Redesigning a minibinder against a DUF2344 domain-containing protein

The target was a DUF2344 domain-containing protein from Chloroflexota, and the binder was a helical protein of 83 residues.

Target sequence: MMEDNGGMNANYVQRLRLTFRKEGATRYIGHLDLALTLERSLNRAKIPIAYTQGFNKRPRMQLAAATPLGYLSECEMADIYLLEKMVPDAAKEQMMARMAPGIVVWRVEEVDLRAPALQTLTAVTDYTALLLDPVDLVALQQKIEALLAAESITRERRHKAYDLRPLVVTLSLAETDDSRAQINMRLTMRPGKTGRPDEVLRELDLDPMAARITRTAIELAEPDTQGK

Starting binder: DDDDFDEDEREEILDEVIMVLARIFPGYSKEQIRRVLEQNPDLKQRLIKVYKKWDETQYRDPKVALKLQELIKKAYKLLREEQ

The site on the target combined a basic patch (Arg157, Arg158 and Arg196), largely nonpolar loop residues from Ala65 to Tyr71, the stretch from Ile29 to Ala35, and a region around Asp198, Pro208 and Met209. All structures and binding outcomes here came from computational prediction, with nothing measured in the laboratory. Each variant was made from, and compared with, the best design so far, called the working design.

The first edit, R60Y, was expected to enhance affinity. In the loop before binder helix 4, Arg60 had lain against target Ala65 and hydrogen bonded to the Gln119 backbone. Tyr60 instead hydrogen bonded to target Asp33 and the backbone of Leu32, Leu34 and Ala35, while nestling against Leu34, Ala35, Leu63 and Ala66. A ring tipped with a hydroxyl probably suited this mix of nonpolar side chains and available backbone. The edit was carried forward.

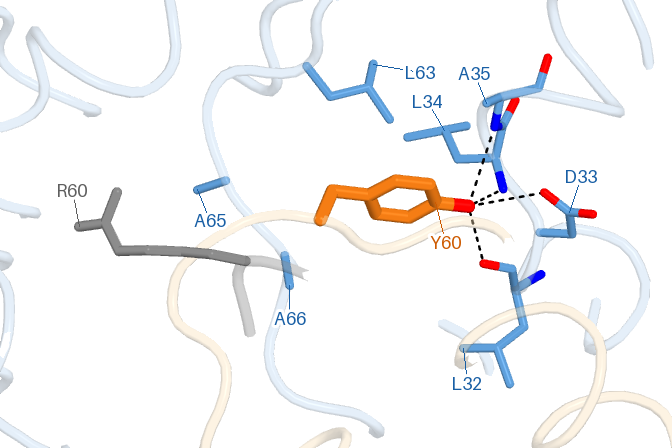
R60Y, with the old side chain in gray, the new one in orange, and target residues including Leu32 to Ala35 and Leu63 in blue. Only one of the repeated predictions is pictured each time, with dashes for its possible hydrogen bonds; the description keeps to bonds found in a majority of the models.

Pairing E16Y with I72L was expected to hurt greatly. Glu16, in binder helix 1, had formed salt bridges with target Arg157 and Arg158, and Ile72, in helix 4, had touched target Ile29. The variant could not be placed reliably on the target. Losing the acid was a plausible cause, but this pair could not separate the two edits.

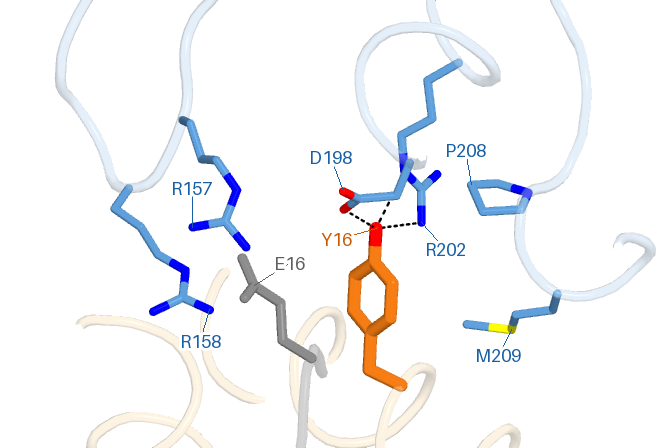
E16Y, shown with target Arg157, Arg158, Asp198 and Arg202.

With E16R, a large drop in affinity was expected. No dependable binding position emerged. The edit replaced the acidic partner of target Arg157 and Arg158 with a positive side chain, probably turning attraction into repulsion.

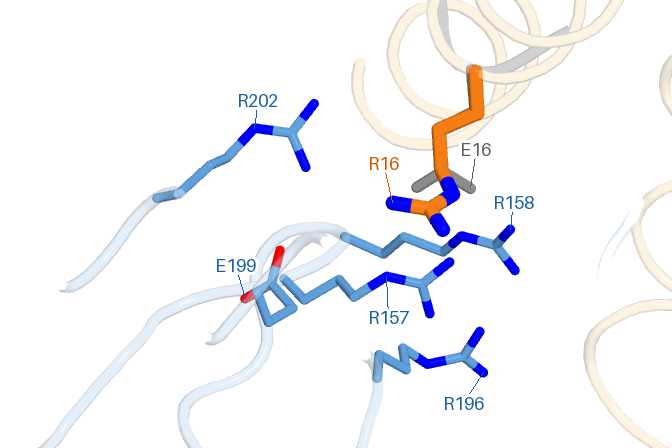
E16R, overlaid on the earlier design's pose, with target Arg157, Arg158 and Arg196.

D55E and A65D together were expected to reduce affinity. In binder helix 3, Glu55 kept the salt bridges that Asp55 had made with target Arg157, Arg158 and Arg196. In helix 4, Asp65 put a negative charge near target Asp33, which alanine had only grazed, and binder Tyr60 lost its hydrogen bonds to the Leu34 and Ala35 backbone. Repulsion was a reasonable suspect, although neither edit was tested alone.

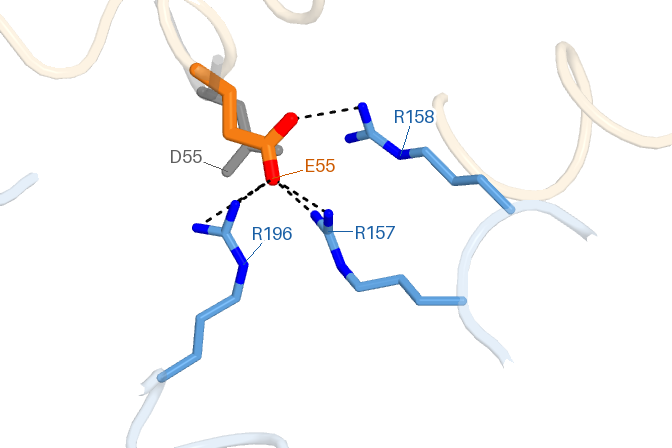
D55E, with target Arg157, Arg158 and Arg196.

R23K was expected to make little difference. Arg23, in binder helix 1, had formed a salt bridge with target Asp198 and touched Gly70. Lysine gave these up, but kept the Pro208 backbone hydrogen bond and the contact with Met209, and added a hydrogen bond to the Ala211 backbone. Either long, basic side chain seemed able to serve here, and arginine stayed.

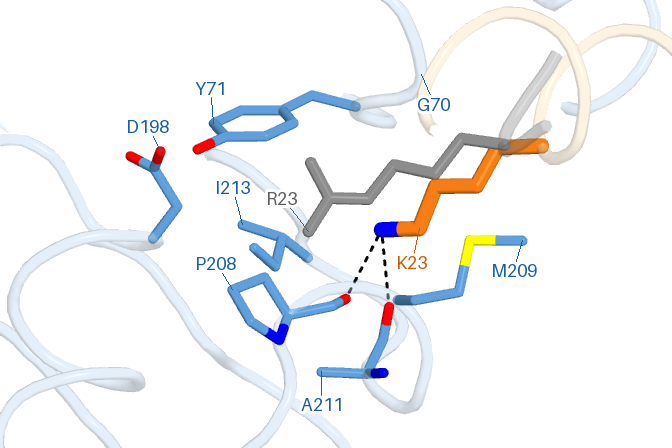
R23K, with target Asp198, Pro208, Met209 and Ala211.

The edit P62V was expected to reduce affinity sharply. Binder Pro62 had only brushed target Asp33 and Ala35, and valine made no consistent contact. Some distant helix 1 contacts were lost and others appeared, which did not explain so large an effect. Proline may have mattered for shaping the start of helix 4, close to Tyr60.

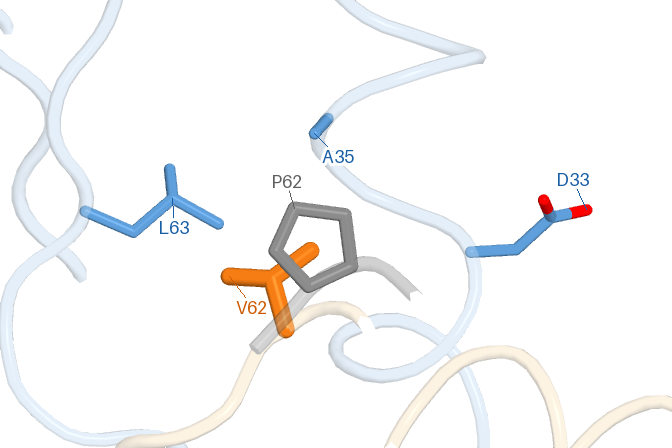
P62V, with target Asp33, Ala35 and Leu63.

E16Q was expected to hurt. Glutamine still reached target Arg157 and Arg158, but through hydrogen bonds in place of salt bridges. Because it is nearly the same shape as glutamate, the comparison suggested that the negative charge itself was valuable.

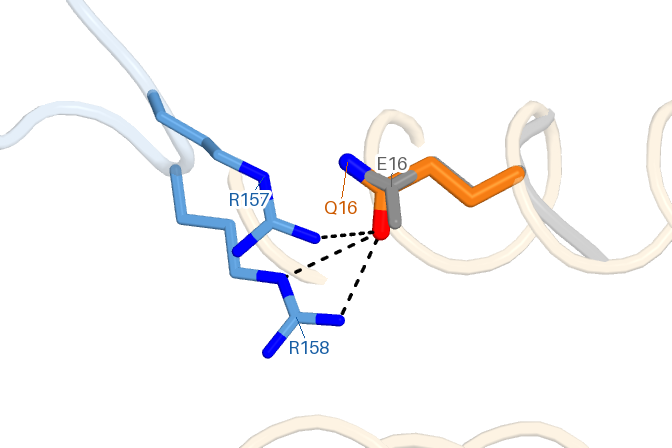
E16Q, with target Arg157 and Arg158.

For E16K, the expected loss of affinity was severe. As with arginine, a positive group replaced the partner of target Arg157 and Arg158, and the model found no convincing arrangement of the complex. Repulsion was again the likely reason.

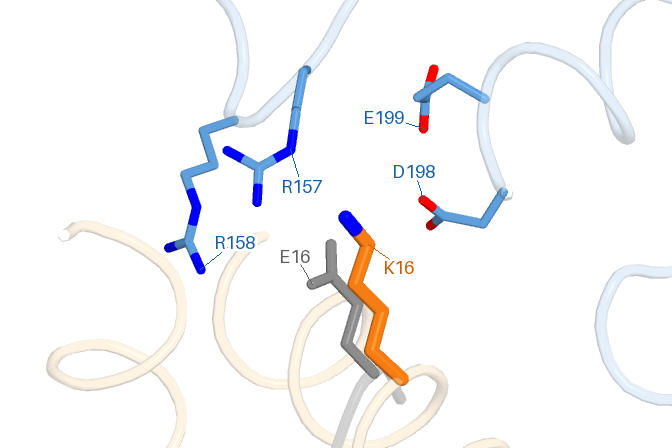
E16K, with target Arg157, Arg158, Asp198 and Glu199.

E9Y was expected neither to help nor to hurt appreciably. Glu9, early in binder helix 1, had scarcely reached target Arg158 and His159, whereas tyrosine lay against both. Extra contact at this apparently peripheral position brought no clear return, and the edit was set aside.

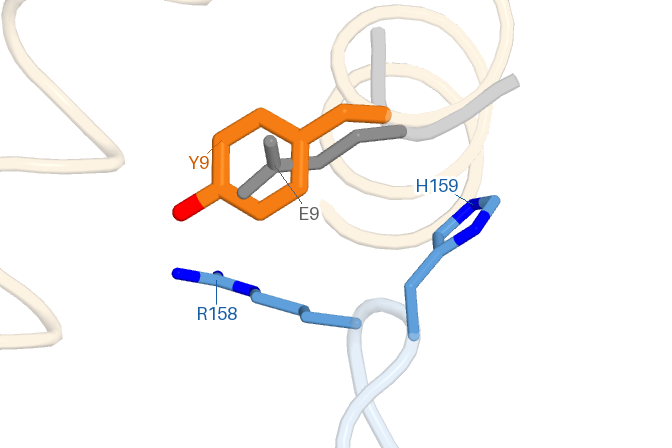
E9Y, with target Arg158 and His159.

On its own, E16Y was expected to hurt badly. The bulky, neutral ring could not reproduce the salt bridges to target Arg157 and Arg158, and the binder's placement was again uncertain. This edit was thus sufficient to account for the earlier result with I72L, whose own effect remained unknown.

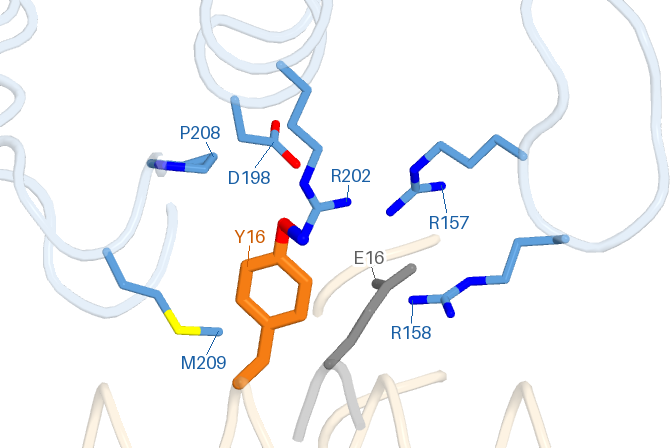
E16Y as a single edit, with target Arg157, Arg158, Asp198 and Arg202.

L66K was expected to help. Both leucine and lysine at this position in binder helix 4 made only glancing contact with target Asp33. Elsewhere, binder Gln58 gained a backbone hydrogen bond with target Ala66, and binder Tyr76 met target Ile29 as Ile72 left it. A positive charge near Asp33 may have been favorable, but no salt bridge appeared, so the explanation remained tentative. Lys66 joined the working design.

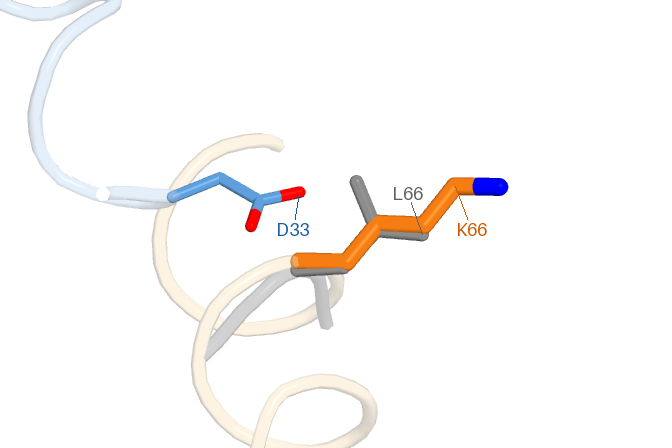
L66K, with target Asp33.

K63D was expected to leave affinity about the same. Lys63, in binder helix 4, had been close to the similarly charged target Arg58, and aspartate formed a salt bridge with it. The contacts did not explain why this brought no benefit, though exposed ion pairs often contribute little. Lysine was retained.

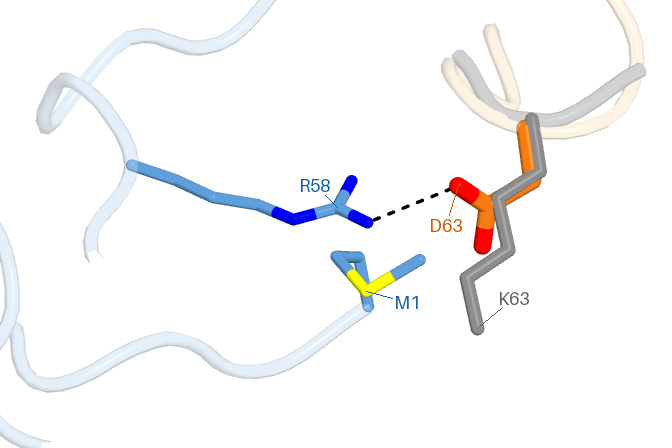
K63D, with target Met1 and Arg58.

Combining V20G with Y59Q was expected to enhance affinity. Val20, in binder helix 1, had rested on target Leu69, and Tyr59, in the loop after helix 3, on target Gln119. Both replacements touched the target only lightly. Meanwhile, binder Trp54 traded its contact with target Leu69 for a hydrogen bond to the Thr67 backbone, and binder Ile72 reached Leu69. Smaller side chains may have let the binder settle differently against this loop, though neither edit could be credited individually. Both were carried forward.

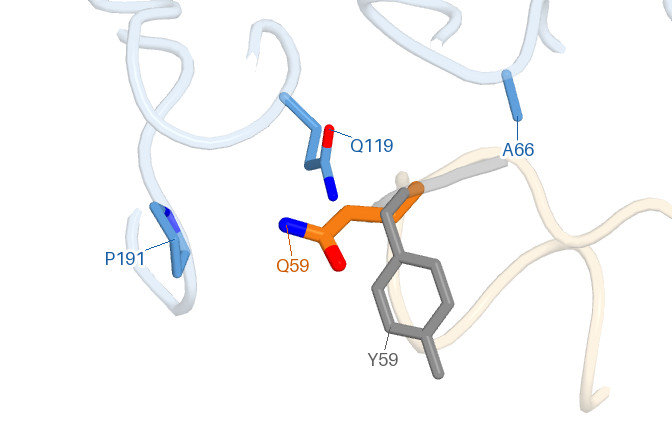
Y59Q, with target Ala66, Gln119 and Pro191.

No appreciable change in affinity was expected from E12Q. In binder helix 1, glutamine preserved the hydrogen bond from Glu12 to the target Arg158 backbone, with less surrounding contact. Unlike Glu16, this acid had formed no salt bridge, which probably made its charge dispensable. The working design was unchanged.

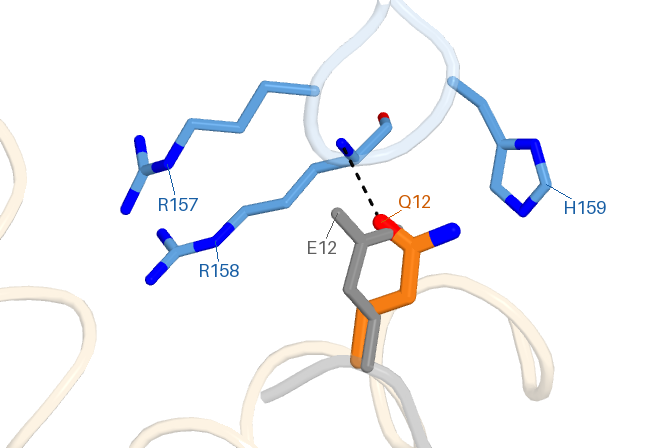
E12Q, with target Arg157, Arg158 and His159.

R23V together with L68A was expected to hurt substantially. Valine could not reproduce the polar links from binder Arg23 to target Asp198 and the Pro208 backbone, and alanine shortened the helix 4 side chain that had leaned on target Leu32. No trustworthy pose was obtained. Either loss, or both, could have been responsible.

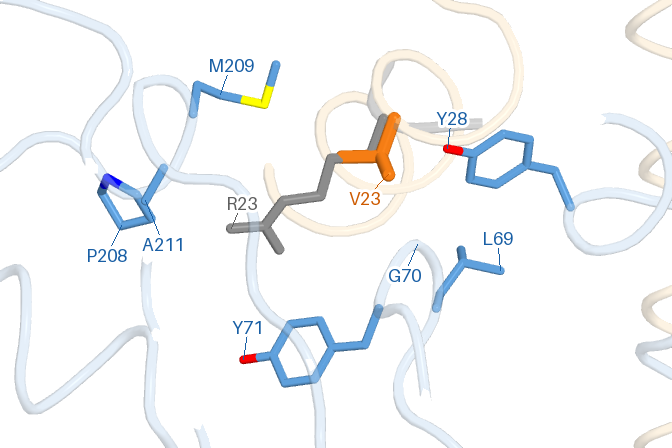
R23V, overlaid on the earlier design's pose, with target Gly70, Tyr71, Pro208 and Met209.

Y76F was expected to be roughly neutral. Both rings, in binder helix 4, lay against target Ile29, suggesting that this nonpolar contact had no need of the hydroxyl. Tyrosine remained in place.

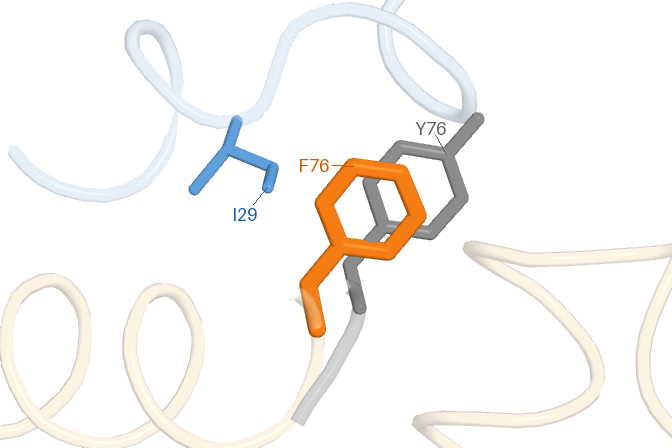
Y76F, with target Ile29.

E12M was expected to have little effect on affinity. Methionine lost the hydrogen bond to the target Arg158 backbone but lay along Arg158 and His159. Together with the glutamine result, this suggested that binder position 12 accepted varied side chains of similar length. The edit was not kept.

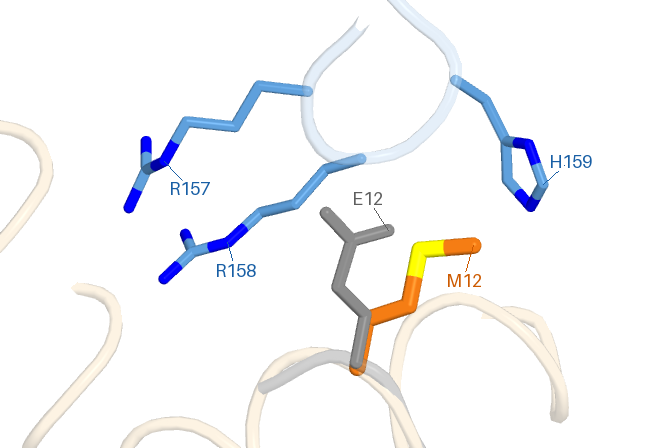
E12M, with target Arg157, Arg158 and His159.

The best design overall carried V20G, Y59Q, R60Y and L66K. Its interface was modelled with confidence, and it was expected to bind far better than the starting design.

Final binder: DDDDFDEDEREEILDEVIMGLARIFPGYSKEQIRRVLEQNPDLKQRLIKVYKKWDETQQYDPKVAKKLQELIKKAYKLLREEQ

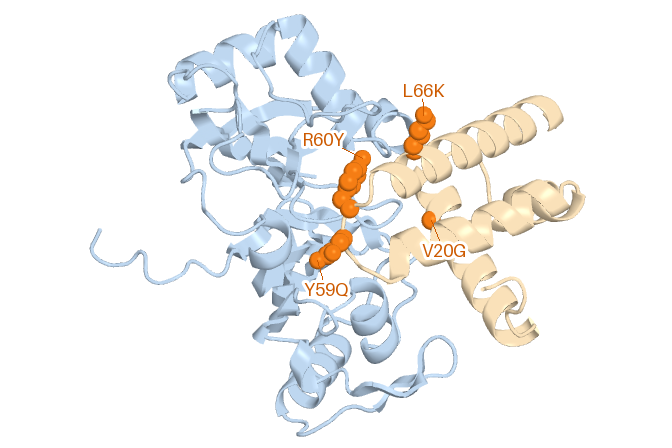
The final complex, with the target in pale blue, the binder in pale orange and the side chains that differ from the start as orange spheres.

For this target, the predictions favored acidic side chains facing the basic patch. Binder Glu16 paired with target Arg157 and Arg158, and every replacement tried was expected to hurt, with glutamine the least damaging. Binder Asp55 engaged the same patch along with Arg196. The predictions also favored tyrosine at binder position 60, reaching the target backbone from Leu32 to Ala35, and a long, basic residue at position 23, beside target Pro208 and Met209. Nonpolar binder residues covered target Leu32 (Leu68 and Ile72), Leu69 (Ile24, Tyr51 and Ile72) and Ile29 (Phe25 and an aromatic ring at 76).

Lysine was preferred to leucine at binder position 66, as was the pair Gly20 and Gln59 to its bulkier predecessors, while positions 9, 12 and 63 tolerated the changes tried without clear gain. The predictions argued against a positive or aromatic residue at binder position 16, valine in place of Pro62, and shortening Arg23 and Leu68 together. They also suggested, less certainly, keeping added negative charge away from target Asp33.